User: The target is a DNA methyltransferase from Pseudomonadota, possibly just one domain of it.

Target sequence: MRDHAKTTFARQLRRAMTPAEHHLWARLRQRQLGGCRFRRQHPLGPYIVDFACLEKHLVVEVDGSGHLDSVADVGRDDWLRQHGFTVVRCWNHDVLDRTELVLEVILGALG

Starting nanobody, numbered sequentially: QVQLQESGGGLVQPGGSLRLSCAASGTLFSMLEMGWYRQAPGKERELVASINTYGSTKYAESVEGRFTISRDNVKNTLYLQMNSLKPEDTAMYYCRDKTFGSWGQGTQVTVSS

Computed backbone of the complex, before any changes:
Amino acid sequence: MRDHAKTTFARQLRRAMTPAEHHLWARLRQRQLGGCRFRRQHPLGPYIVDFACLEKHLVVEVDGSGHLDSVADVGRDDWLRQHGFTVVRCWNHDVLDRTELVLEVILGALG
Amino acid sequence: QVQLQESGGGLVQPGGSLRLSCAASGTLFSMLEMGWYRQAPGKERELVASINTYGSTKYAESVEGRFTISRDNVKNTLYLQMNSLKPEDTAMYYCRDKTFGSWGQGTQVTVSS
Repeated sequence: MRDHAKTTFARQLRRAMTPAEHHLWARLRQRQLGGCRFRRQHPLGPYIVDFACLEKHLVVEVDGSGHLDSVADVGRDDWLRQHGFTVVRCWNHDVLDRTELVLEVILGALG
Repeated sequence: QVQLQESGGGLVQPGGSLRLSCAASGTLFSMLEMGWYRQAPGKERELVASINTYGSTKYAESVEGRFTISRDNVKNTLYLQMNSLKPEDTAMYYCRDKTFGSWGQGTQVTVSS
């Protein structure tokens, strides 16, 4: 299960960004937030994360209400935290409708 | 940063019920993983229940089936419904933002006849 599920998830996560991911990336790119460099669709261990600021050990994940496997997300988040990362998850609708509040939370996590 | 304020503690007899609340402010609550912790006198603080941003929950074995954690993202409030209370549940109960590590000040629960 681990190898098959991990491989399938990794391939899916490297596909084109959703509208919410595009929206958030437009605000994260080019060191716009806190002067920190974010990378998108970035490999970390067996996973590909939506956004990462490696220098601050921060991962940002954008979640839709239709997320198919929240159990896999819990295991992924646990792995990331065990390897020194803070994981921040935000909902698609919050990214689109309450962008500034989402950015304030992310900025706080960058510390 | 996030501010957390617990309420709902008190004195209750064995077998009774209490509902704890934790009001969160100063952040977008829907983005936080949350938990209830407790600390009895002379003991270390322990996780009682947690809830992630999806609403998925985990419980300490000692409280499973008796306690229910829930959240209301509209009211920015975390809850702990505590049923079938036992004397060993007596502790200071703390709300925690598990994402950034902030704690509330706690609310005392005392289960005594």

Expert: All structures and binding outcomes here are computational estimates, and none has been measured.

User: Tell me whether L28I/Y54L is predicted to gain or lose affinity.

Expert: It loses predicted affinity, so the starting design stays. The binder's L28, in CDR1, rests against target D94, L101 and V102, while its Y54, in CDR2, hydrogen-bonds to target D63, D73 and R89. Leucine cannot make those bonds, a plausible cost, but the variant has no reliable pose to confirm it.

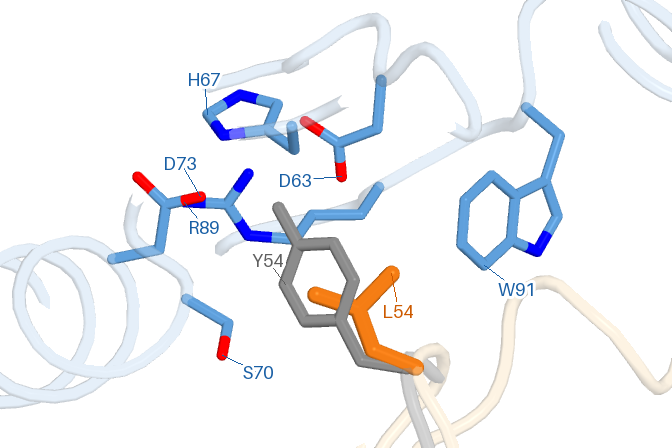
Y54L overlaid on the earlier pose near target D63, D73 and R89, with the old side chain gray, the new orange and target residues blue. Each close-up shows one of several predicted models, with close polar atoms joined by dashes; the discussion ignores those that don't recur across predictions.

User: Where does T99L/F100D stand relative to the best design so far?

Expert: Far behind in predicted binding. In the binder's CDR3, T99 only grazes the target, but F100 lies against target V88, V105 and A109. Placing a charge on that nonpolar patch is probably costly, though the new contacts are uncertain.

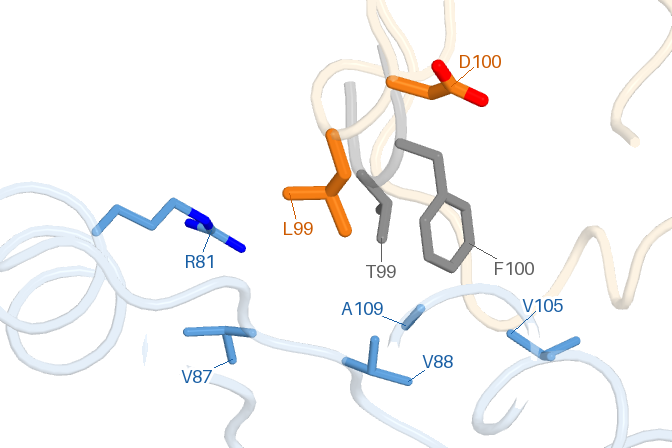
T99L/F100D overlaid on the earlier pose near target V88, V105 and A109.

User: Can L32I/T99L out-bind the best design so far?

Expert: Yes, it is predicted to, and both replacements carry forward. In CDR1, I32 brushes target V105, where leucine had no steady contact. The binder's L99 settles against target V88, and its F100 now reaches target G108. Fuller hydrophobic contact probably helps, though neither replacement is tested alone.

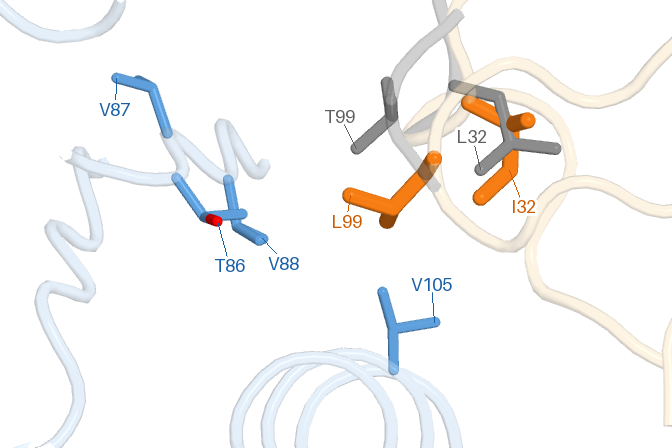
L32I/T99L beside target V87, V88 and V105.

User: Categorise L28I/F100N: affinity-enhancing, affinity-reducing or affinity-neutral.

Expert: Affinity-reducing, by prediction. The binder's I28 adds target R98 to leucine's contacts, but the smaller, polar N100 gives up target V105 and A109, keeping only G108. Hydrogen bonds from binder S30 to target D94 and binder Y54 to target D63 also disappear. These losses seem to outweigh the gains.

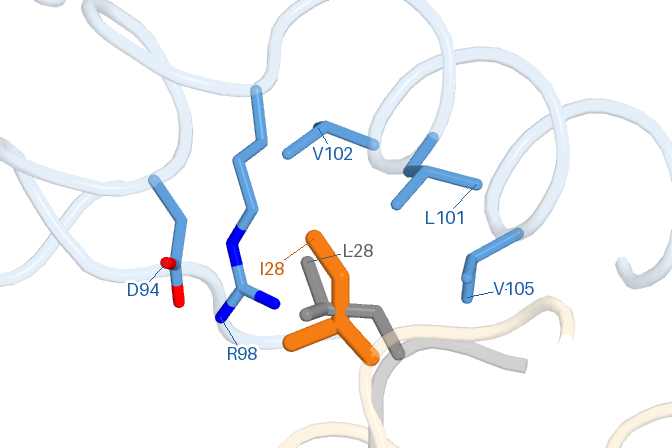
L28I beside target D94, R98, L101 and V102.

User: Does S30G/F100A gain or lose affinity?

Expert: It is predicted to lose a great deal, and its placement is uncertain. Glycine removes the CDR1 hydroxyl that bonds to target D94, and alanine removes the ring covering target V105, G108 and A109. Either loss could matter.

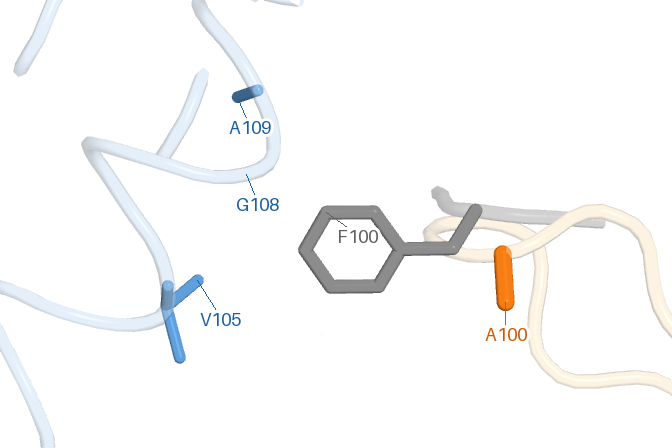
F100A overlaid on the earlier pose near target V105, G108 and A109.

User: Where does L99F/F100Y stand against the best design so far?

Expert: Far behind in predicted affinity, with no dependable pose. Both CDR3 side chains grow, one beside target V88 and the other over the helix bearing V105 and A109. Crowding or a poorly accommodated hydroxyl could be responsible.

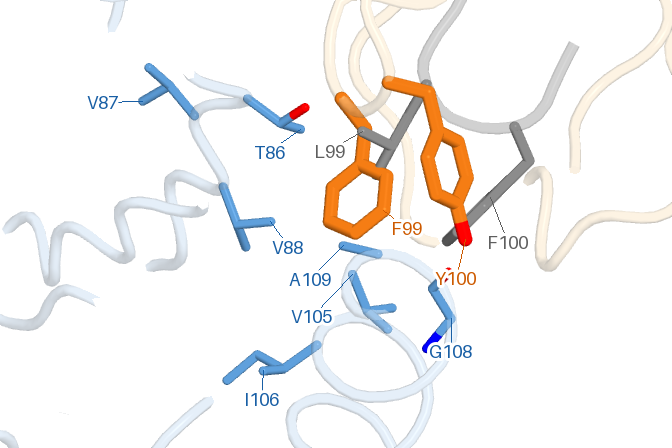
L99F/F100Y beside target V88, V105, G108 and A109.

User: Can T53N/F100Y out-bind the best design so far?

Expert: No, it is predicted to fall far short, without a trustworthy pose. The binder's T53, in CDR2, only skims target R89 and W91. Both F100Y variants fare badly, suggesting that a hydroxyl suits the nonpolar patch poorly, although each carries another replacement.

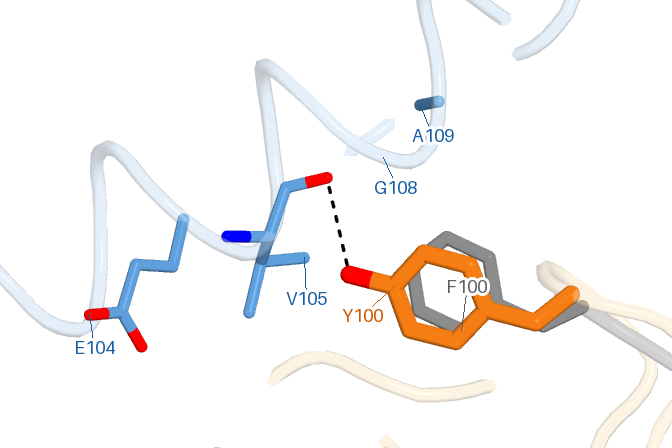
F100Y beside target E104, V105, G108 and A109.

User: How would you categorise E33H/N52G?

Expert: Strongly affinity-reducing in the prediction. The binder's E33, in CDR1, forms a salt bridge with target R81, which histidine cannot reproduce. Its N52 hardly meets target V74, but glycine might loosen CDR2. With the new pose unresolved, both explanations are tentative.

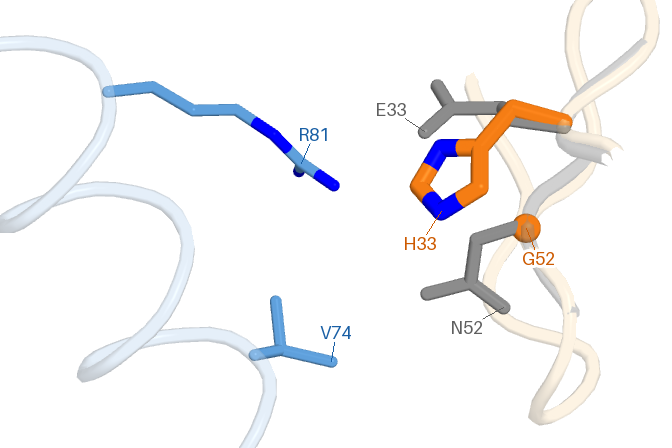
E33H/N52G overlaid on the earlier pose near target V74 and R81.

User: Tell me whether S30L/Y54G gains or loses affinity.

Expert: Predicted affinity drops sharply, and no convincing pose emerges. Leucine cannot keep serine's hydrogen bond to target D94. Glycine removes tyrosine's bonds to target D63, D73 and R89, along with its ring contact with W91, probably weakening the hold of CDR2.

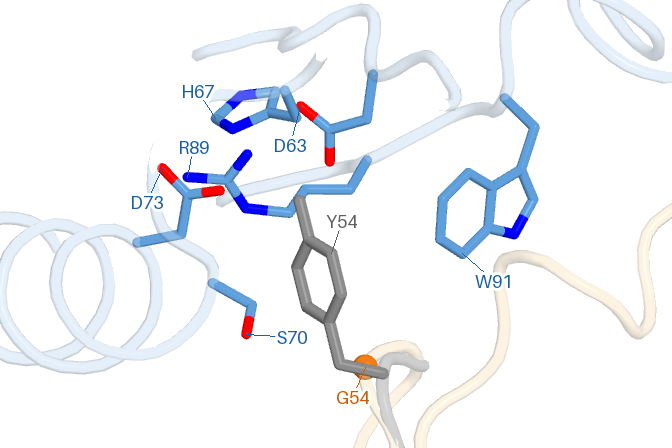
Y54G overlaid on the earlier pose near target D63, D73, R89 and W91.

User: Where does L28F/S30G stand relative to the best design so far?

Expert: Far behind in modelled binding. Phenylalanine may be too bulky for leucine's place against target L101 and V102, and glycine again cannot supply the hydroxyl for target D94. The pose is too uncertain to separate these effects.

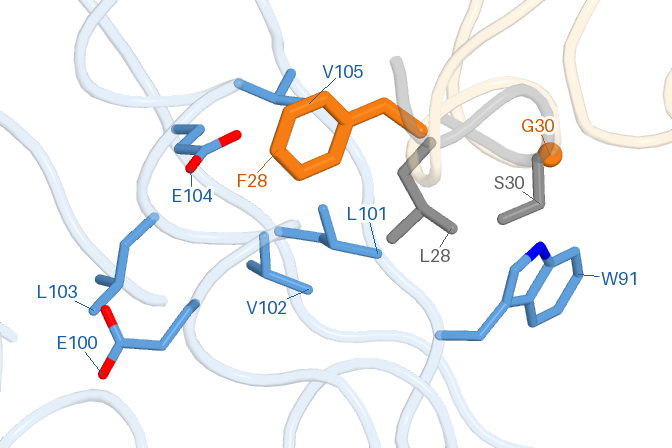
L28F/S30G overlaid on the earlier pose near target W91, L101 and V102.

User: Can S30Y/M31A out-bind the best design so far?

Expert: Yes, by a large predicted margin, and both replacements are kept. The binder's Y30 retains the hydrogen bond to target D94, adds one to the backbone of W91, and lies against C90, W91 and D94. Its neighbour M31 had contacted target R89, C90, V102 and V105, whereas A31 only grazes R89 and V105. The smaller residue may make room for the ring, though the pair is only tested together.

The pose also shifts. Binder L28 and L99 reach target V105, while binder Y54 gives up its bonds to target D63 and D73 and leans on R81.

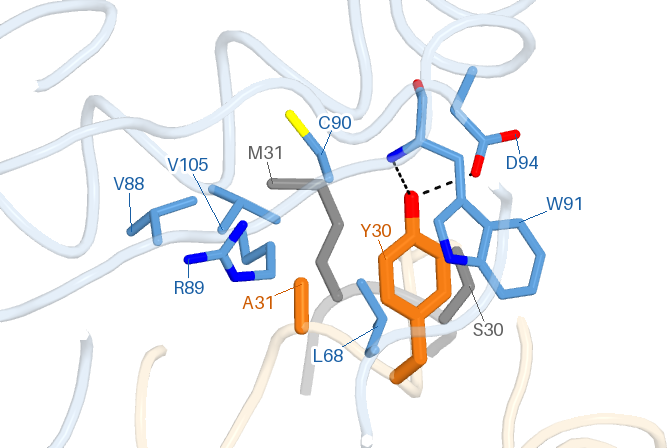
S30Y/M31A beside target R89, C90, W91, D94 and V105.

User: Categorise L28V/L99P for me.

Expert: It is predicted to be strongly affinity-reducing. The shorter V28 keeps target L101, V102 and V105 but loses D94. The binder's L99 now covers target V105, G108 and A109, whereas proline makes no steady contact, and the pose moves. Uncovering that helix probably hurts, and proline may also distort CDR3.

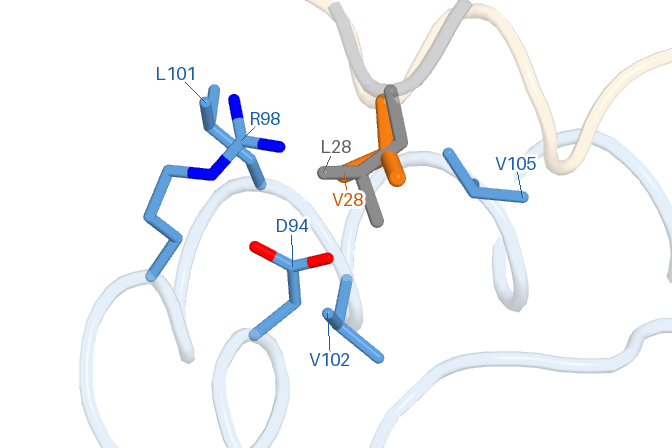
L28V beside target D94, L101, V102 and V105.

User: Does L28I/N52S gain or lose affinity?

Expert: It gains predicted affinity and becomes the best design so far. The binder's I28 keeps leucine's contacts and adds R98 in a target loop, while position 52 has no steady contact before or after. That points to isoleucine's shape, though serine could act indirectly. The earlier setbacks with L28I may reflect the accompanying replacements or the earlier pose.

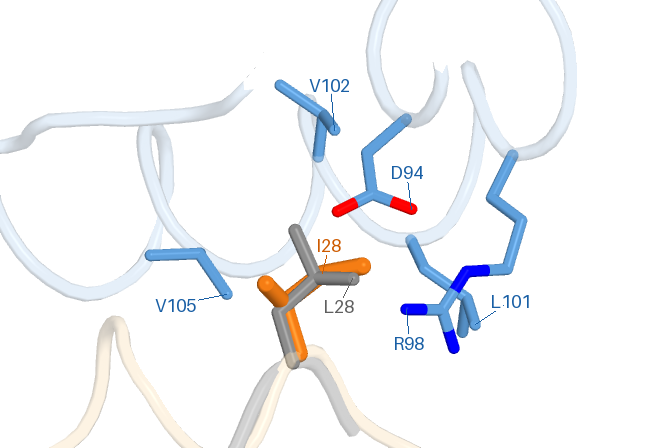
L28I beside target D94, R98, L101, V102 and V105.

User: Where does Y30M/L99N stand against the best design so far?

Expert: Far behind by prediction, with no reliable placement. Methionine lacks the ring and hydroxyl with which tyrosine engages target W91 and D94, and asparagine brings a polar group to the nonpolar surface around target V105. Both probably weaken central contacts.

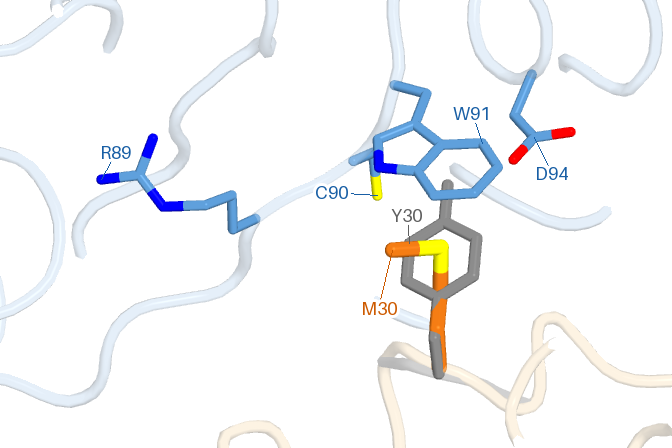
Y30M overlaid on the earlier pose near target C90, W91 and D94.

User: Can I32M/Y54R out-bind the best design so far?

Expert: No, its predicted binding falls far short. The binder's I32 now sits against target V105, and methionine loses that contact. Its R54 forms salt bridges with target D77 and D78 and a hydrogen bond to the V74 backbone, but lies near the positive R81 that tyrosine rested on. Repulsion and lost hydrophobic contact may outweigh the new bonds.

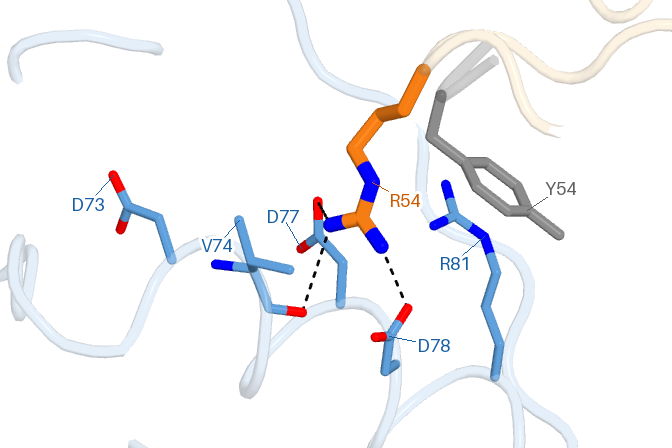
Y54R beside target V74, D77, D78 and R81.

User: Which category fits G26Y/Y54I?

Expert: Strongly affinity-reducing, as computed, with an uncertain pose. The binder's G26, in CDR1, just skims target L101, and tyrosine there could crowd the interface or strain the loop. Isoleucine at 54 removes the flat ring that lies against target R81. The contacts do not settle the cause.

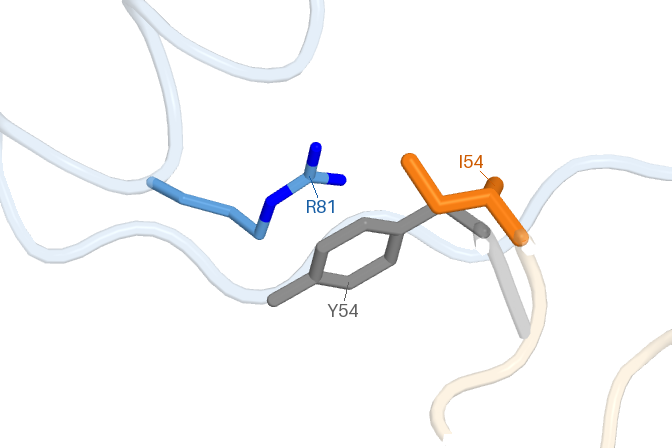
Y54I overlaid on the earlier pose near target R81.

User: Which design is best overall?

Expert: The one carrying L28I/S30Y/M31A/L32I/N52S/T99L. Its predicted binding is far better than the starting design's, and its interface is modelled with confidence.

Final sequence: QVQLQESGGGLVQPGGSLRLSCAASGTIFYAIEMGWYRQAPGKERELVASISTYGSTKYAESVEGRFTISRDNVKNTLYLQMNSLKPEDTAMYYCRDKLFGSWGQGTQVTVSS

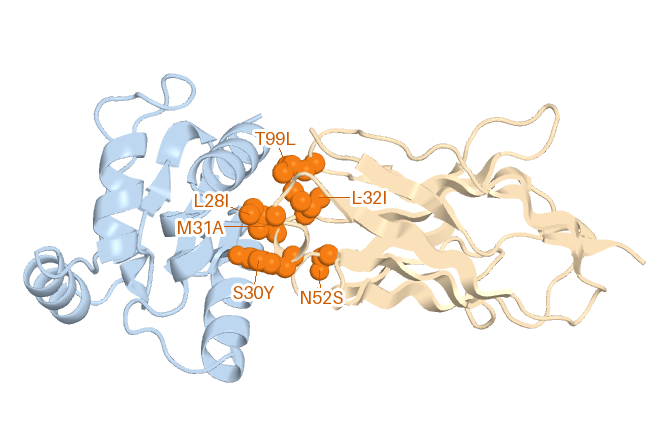
The whole final complex, with the target pale blue, the binder pale orange and side chains that differ from the start as orange spheres.

User: What does this target want from a binder?

Expert: The predictions favor hydrophobic cover of the target helix from L101 to A109, centred on V105. The binder supplies it with branched aliphatic side chains at I28, I32 and L99, and an aromatic ring at F100. At binder position 30 they favor tyrosine, paired with a small A31, lying on the target's C90–W91 strand and hydrogen-bonding to D94 and the W91 backbone. They also favor keeping the binder's Y54, whose ring ends up against target R81.

The changes to avoid are polar, charged or tiny side chains at binder position 100, proline or asparagine at 99, and loss of hydrogen bonding at 30. Extra salt bridges offer no guarantee, especially with a positive charge beside target R81. Because the replacements come in pairs, these preferences for individual positions remain inferences.